# An antibody Fv against an ArsR-family regulator

This site on a bacterial helix-turn-helix transcriptional regulator of the ArsR family posed a problem of mixed chemistry. Hydrophobic side chains lay among charged groups and exposed backbone, so a binder had to cover the greasy patches without stranding their polar neighbours. None of these antibodies was made or assayed, and all structures and binding effects are predictions.

Target: MDFDKTKNYAREAEILKALGHPVRLKIVAGLLSETCNVKKIWECLELPQATVSQHLALLKSKGIIEGHRTGVEVFYTVISDDARRIVQAVFQLSNPL

Starting Fv: VH: QVQLVQSGAEVKKPGSSVKVSCKASGYSFTVASYHWVRQAPGQGLEWMGWILPLFDKAQYNEKFKGRVTITADKSTSTAYMELSSLRSEDTAVYYCARHFMDEIYWGQGTTVTVSS VL: DIQMTQSPSSLSASVGDRVTITCKASQNIIRFLAWYQQKPGKAPKSLISSASTLQSGVPSRFSGSGSGTDFTLTISSLQPEDFATYFCQQRLNPPYTFGQGTKVEIK

Co-folded model of the target and the binder:
């Protein structure tokens, strides 16, 4: 296995840290299913709103997800290709993105 | 590759129920959502509901007023849709569709005919 | 419920023509829109997701554009296999409603 020694991997490591939490992994997986990307994602995950909001803010700050406002509502999508690939690998998905 | 194979055609009497299966292969079953969509003869497409097996979460189109039940069996990688109190206007082709990561795959469809 | 209106309901075109189909949502759906192709007696086939993302195996002559309420499917050079009915679907909020369809016929 040959690593690119000129690359510091800091960005990839930050993504792995952000996904290394059961709730955040579930949030990203739910968004990738394209059915839990509504403003009531805490209801979809059956978790307290305050808990989910803290995790969404962290995922957003790391560039993994993006919020989209429609009036008073915010909808989230996964924008990190690395996060998509990591989640695919965790759940043993066979296809590339 | 993803494949969705649905159960065969059914002929039902009004007032009865039908349960259609959708067996998935080629991908992890639990992380994707499975949607049910129907199409009456000569008509457009109508969304019925979805299930996400990872969270054991389903949601339904209110139009069906609790007549529809969507379930999943993780051990067989199979989603099910059951429609009860059948009426003649429920005659349609019923499709399952798998959604994950901007990829959408459809089953071949199951024809359900409701007649007396 | 979010209403999806397609235009036109049908069109006639020749092989090689540029074809444009529009889809209008009754409220802002951001980019949560998919396009499907359906031939008689067959299941729908996915063409475009998230307004503009081409599905695997779909020819590059298909493209999608738009955001908010107004969306367009374009076929840059119509081929014989493209004569079909095309549907849009909003995927923002359930019920995930479809447009009424656009039938593309050979002229």

Numbering runs sequentially along each chain. A script chose the substitutions and applied them to the template, the best design so far.

## The helical face and the strands

Trial 1 combined heavy V31W, L54M and D102H with light L92W. Heavy Val31 and Leu54 had touched target Phe91, heavy Asp102 had engaged target Glu34 and Arg84, and light Leu92 had met target Phe75. Predicted affinity fell sharply. No reliable binding mode emerged, and no single substitution could be blamed.

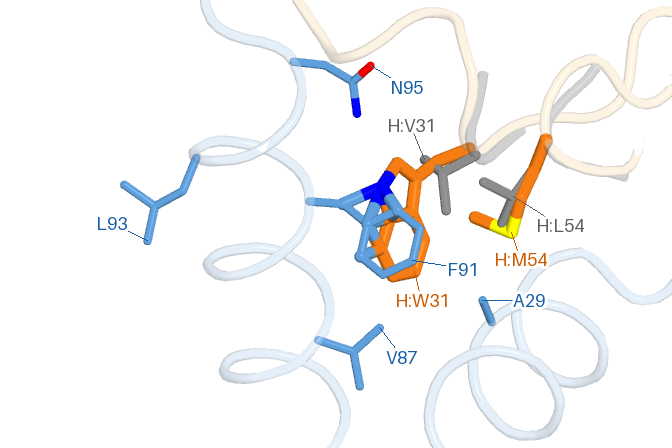
Heavy V31W and L54M near target Val87 and Phe91, with old side chains gray, new ones orange and target residues blue. These views use one predicted model apiece and draw its polar contacts as dashes; the discussion ignores those that don't recur across predictions.

Trial 2 made heavy F55L in CDR-H2, where the ring had lain across target Lys26, Gly30, Cys36 and Leu45. The variant came out far behind in the prediction and could not be placed with confidence. Leucine is also hydrophobic, so the ring's breadth probably mattered.

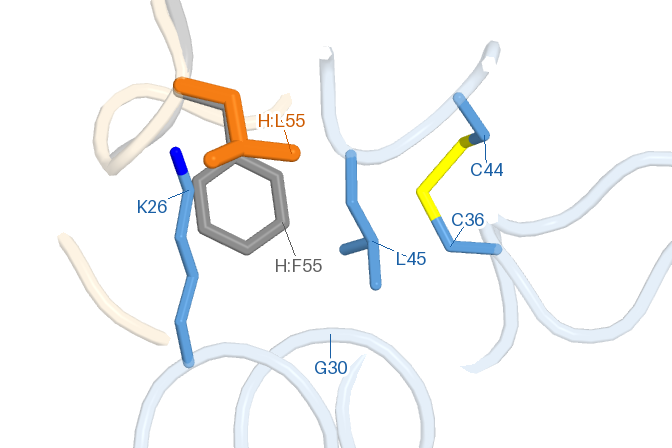
Heavy F55L beside target Lys26, Gly30, Cys36 and Leu45.

Trial 3 introduced heavy Y27F and S33Y with light F32Q and L92I. Heavy Tyr27 had lacked a steady partner, while heavy Ser33 had hydrogen-bonded to the backbone of target Ser33. The light pair had covered target Asn37, Thr77 and Phe75. The set was predicted to destabilize the complex severely, leaving its geometry uncertain. Tyrosine may have crowded the serine's close approach, though this was not isolated.

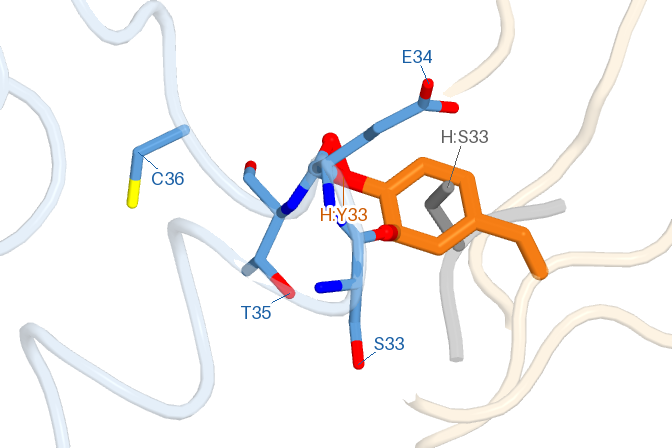
Heavy S33Y near target Ser33, Glu34 and Thr35.

Trial 4 took heavy Y27N, L52V and L54Q with light I30R. The two leucines had rested on target Ser33 and Phe91, and the isoleucine on target His68, Thr70 and Phe75. A much weaker binder was expected. With no dependable pose, lost hydrophobic cover was only a plausible cause.

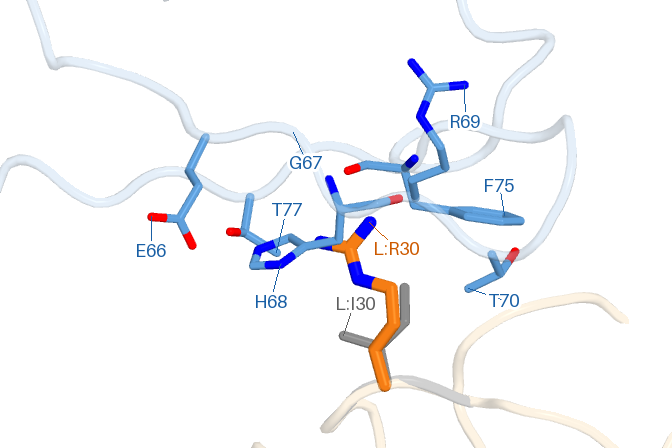
Light I30R laid onto the template's pose, near target His68, Thr70 and Phe75.

## CDR-H3 and the CDR-H1 rim

Trial 5 made heavy M101Y. The methionine had contacted target Leu32, Arg84 and Gln88, with a main-chain hydrogen bond to that leucine. Predicted affinity rose, and this became the template. Tyrosine kept the bond and traded target Gln88 for Val78, while heavy Phe100 picked up target Arg84 and Gln88. The ring probably filled this surface better, enough to offset losing the salt bridge from heavy Asp102 to target Arg84.

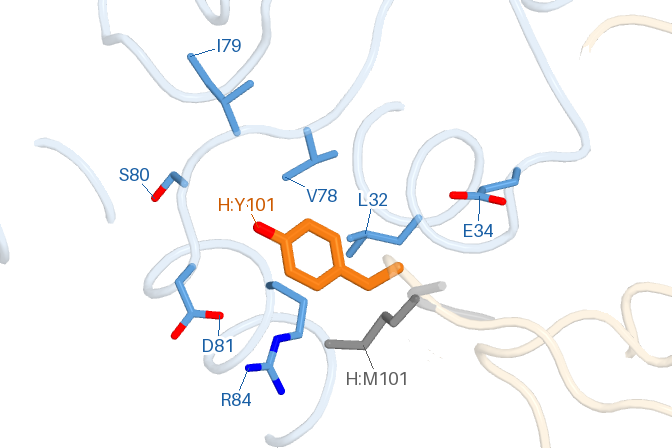
Heavy M101Y among target Leu32, Val78 and Arg84.

Trial 6 tried heavy Y27D, where the tyrosine now grazed target Gln88 and Leu97. Predicted affinity was essentially unchanged, and the template stayed. Aspartate hydrogen-bonded to target Gln88, perhaps only repaying the cost of displacing water.

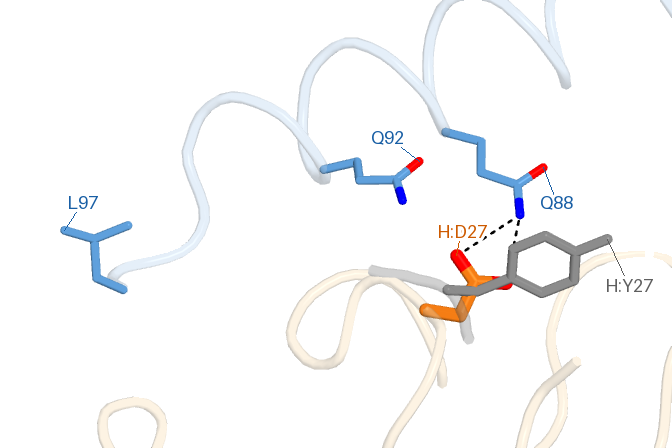
Heavy Y27D near target Gln88, Gln92 and Leu97.

Trial 7 combined heavy F29L, L52F and Y101L with light L92V. Heavy Phe29 had brushed target Asn95, the two leucines had touched target Ser33 and Phe75, and heavy Tyr101 had covered target Leu32, Val78 and Arg84. This design came out behind in the prediction. The pose shifted, heavy Leu101 missed target Val78, and heavy Leu54 left target Phe91. New hydrogen bonds elsewhere apparently did not compensate.

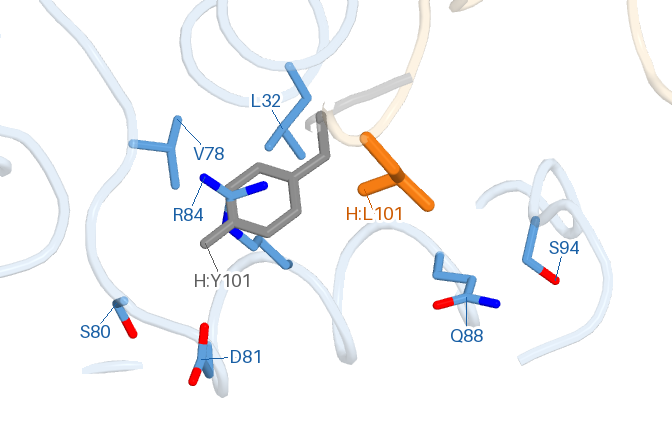
Heavy Y101L near target Leu32, Val78, Arg84 and Gln88.

## The light chain loops

Trial 8 paired heavy H35Y and E103P with light N28L and R31F. Heavy His35 had skimmed target Thr35, and light Asn28 target Thr70; the others had no consistent contact. Predicted affinity dropped steeply. The new light side chains settled on target His68, Thr70 and Thr77, but the heavy chain lost contacts with target Ser33, Val78 and Arg84. The heavy substitutions may have distorted the loops from beneath.

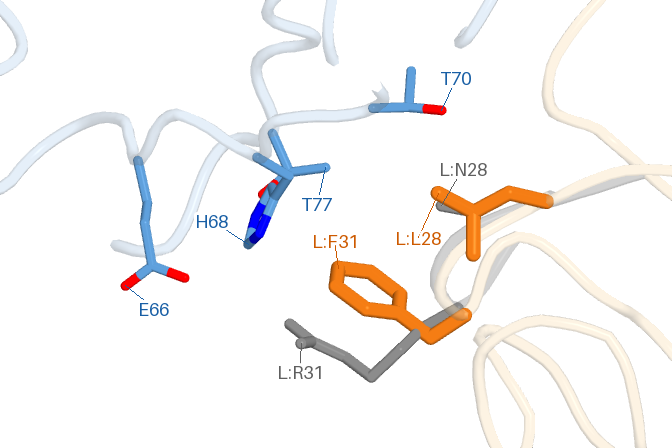
Light R31F and N28L beside target His68, Thr70 and Thr77.

Trial 9 brought heavy H99S together with light L92R, N93D and Y96W in CDR-L3. Light Leu92 had leaned on target Phe75, while the others had made only glancing contacts around target Ser33, Glu34, Thr35 and Phe75. The combination was predicted to stabilize the complex, and all four were carried forward. Light Trp96 pressed against target Thr35, light Arg92 retained target Phe75, and heavy Asp102 gained a backbone hydrogen bond to target Glu34. A closer fit to that target loop seemed likely, but the credit could not be divided.

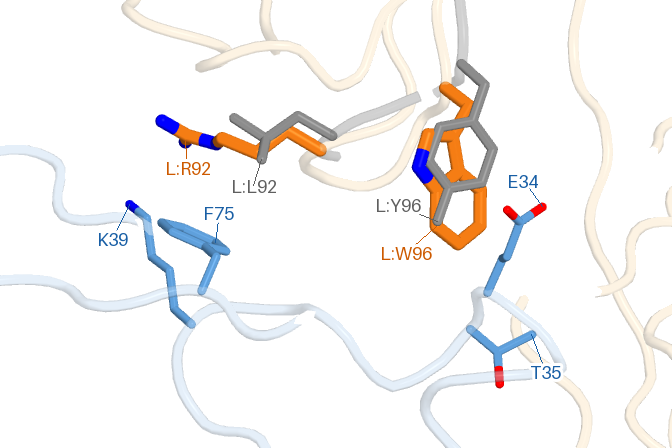
Light L92R and Y96W with target Thr35, Lys39 and Phe75.

## Around target Phe91, Thr35 and Leu32

Trial 10 made heavy S28N, F55K, K57W and Y101T. The serine had hydrogen-bonded to the backbone of target Phe91, the lysine had paired with target Glu46, and the rings had covered the patches around target Leu45 and Leu32. The variant trailed far behind in the prediction, without a credible pose. Replacing both rings with polar side chains was a likely contributor.

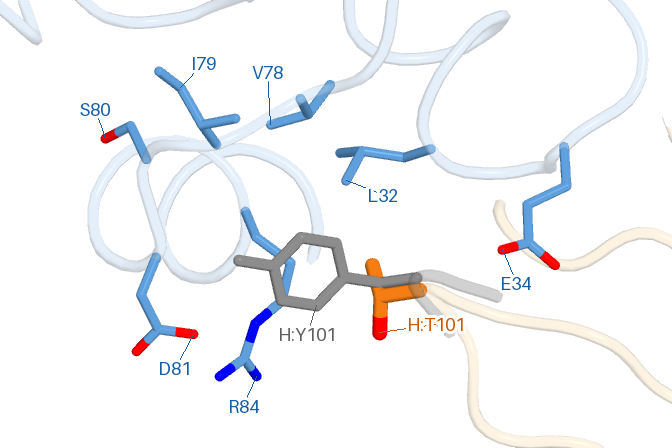
Heavy Y101T superimposed on the template's pose, near target Leu32, Val78 and Arg84.

Trial 11 combined heavy S28R, A32Y and S99G with light F32T. Heavy Ser28 had held target Phe91 and Gln92, heavy Ala32 and Ser99 had grazed target Ser33, and light Phe32 had covered target Phe75 and Thr77. This was expected to be a far weaker binder. Its placement was unresolved, so crowding in CDR-H1 and loss of the light chain ring remained guesses.

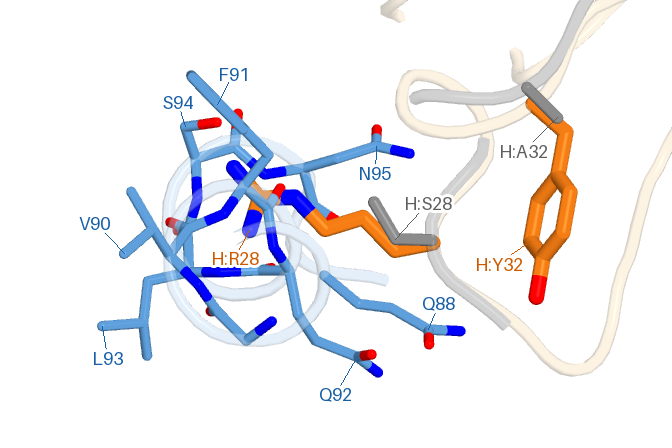
Heavy S28R and A32Y laid onto the template's pose, with target Phe91 and Gln92.

Trial 12 made heavy W50Y, where tryptophan had sat against target Thr35. It came out ahead in the prediction and became the template. Tyrosine kept that contact, and backbone hydrogen bonds appeared between light Arg91 and target Asn37, and between light Asp93 and target Lys39. Heavy Lys57 lost its salt bridge to target Glu46. The smaller ring may have let CDR-L3 settle closer.

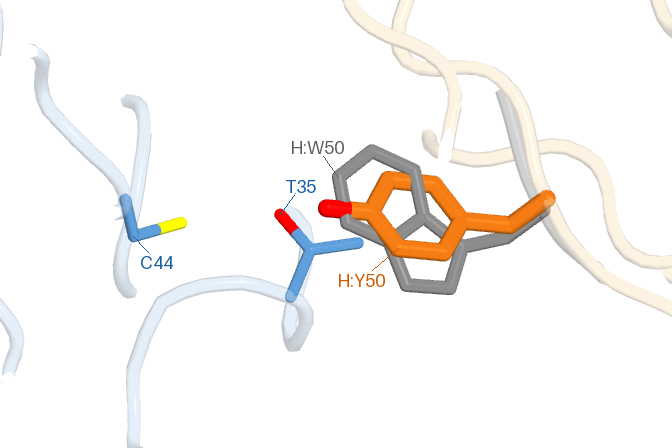
Heavy W50Y beside target Thr35 and Cys44.

Trial 13 tried heavy L54R, at a leucine that had rested against target Phe91. Predicted affinity fell a long way, and no convincing complex emerged. A charged group probably suited this hydrophobic patch poorly.

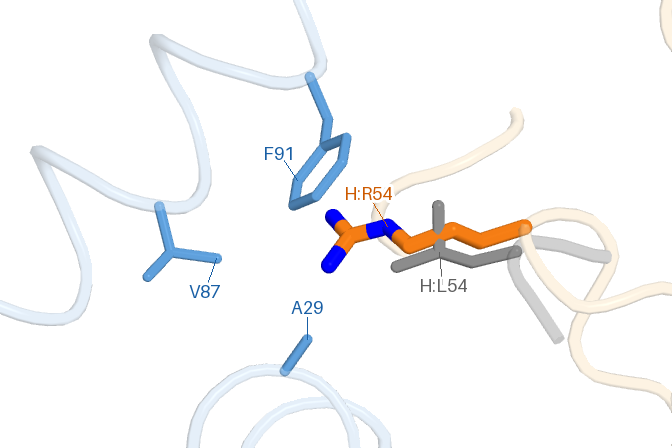
Heavy L54R overlaid on the template's pose, near target Ala29, Val87 and Phe91.

Trial 14 made heavy F100V, replacing a ring that had spanned target Leu32, Arg84 and Gln88. The substitution was predicted to destabilize the complex greatly. Valine only brushed target Leu32 and Gln88, and both recently gained CDR-L3 hydrogen bonds vanished, suggesting that the ring helped seat the whole Fv.

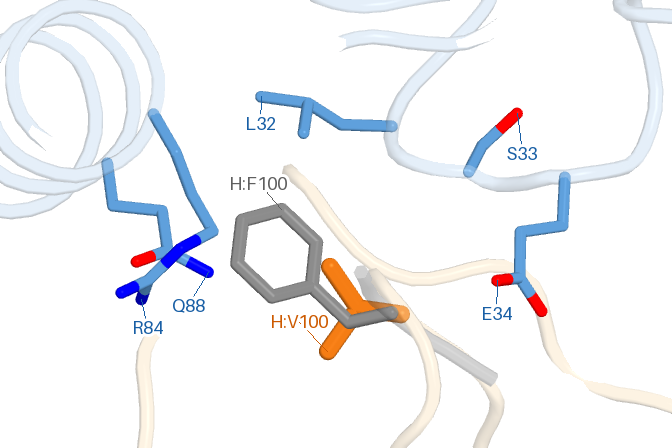
Heavy F100V among target Leu32, Arg84 and Gln88.

Trial 15 combined heavy S28T, Y50W and Y101L with light W96Y. Heavy Ser28 had bonded to target Phe91, heavy Tyr50 and light Trp96 had shared target Thr35, and heavy Tyr101 had reached target Leu32, Val78, Asp81 and Arg84. The prediction put this variant far behind. Threonine lost the hydrogen bond, light Tyr96 made only faint contacts, and heavy Leu101 missed target Val78 and Asp81. Heavy Phe100 also slipped off target Arg84 and Gln88, so several losses probably added up.

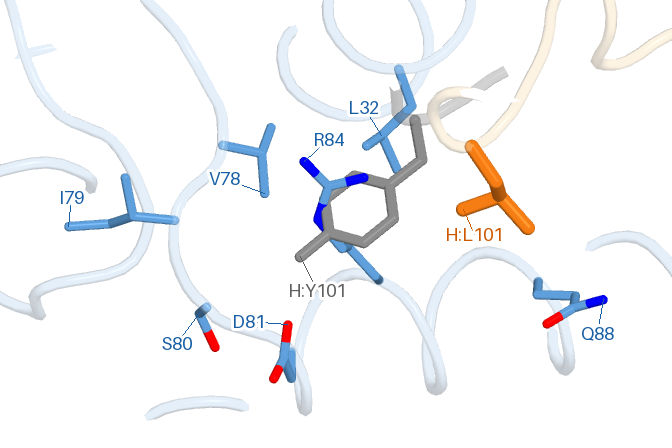
Heavy Y101L with target Leu32, Val78, Asp81 and Arg84.

## The whole interface

The best design came from trial 12 and carried heavy W50Y, H99S and M101Y with light L92R, N93D and Y96W. It was expected to be a much stronger binder than the starting Fv, and its interface was modelled with confidence.

Final Fv: VH: QVQLVQSGAEVKKPGSSVKVSCKASGYSFTVASYHWVRQAPGQGLEWMGYILPLFDKAQYNEKFKGRVTITADKSTSTAYMELSSLRSEDTAVYYCARSFYDEIYWGQGTTVTVSS VL: DIQMTQSPSSLSASVGDRVTITCKASQNIIRFLAWYQQKPGKAPKSLISSASTLQSGVPSRFSGSGSGTDFTLTISSLQPEDFATYFCQQRRDPPWTFGQGTKVEIK

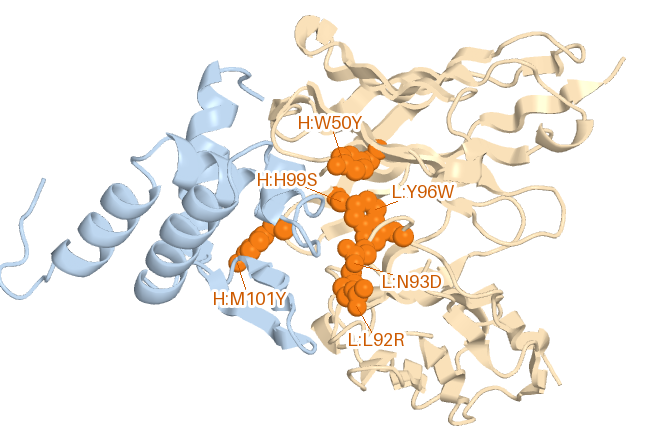
The final complex, with the target pale blue, the binder pale orange and side chains that differ from the start as orange spheres.

The predictions favored aromatic rings at the main heavy chain contacts: Phe55 over target Gly30 and Leu45, and heavy Phe100 and Tyr101 around target Leu32 and Arg84. They preferred tyrosine to tryptophan at heavy 50, against target Thr35, and leucine to arginine at heavy 54, against target Phe91.

Less certainly, because the evidence came from grouped substitutions, they favored serines at heavy 28 and 33 to meet target backbone, light Ile30 and Phe32 over the strands, and a CDR-L3 bearing Arg92, Asp93 and Trp96. They argued against swapping the main rings for smaller aliphatic side chains, putting charge at heavy 54, or gaining rim contacts at the expense of the central packing.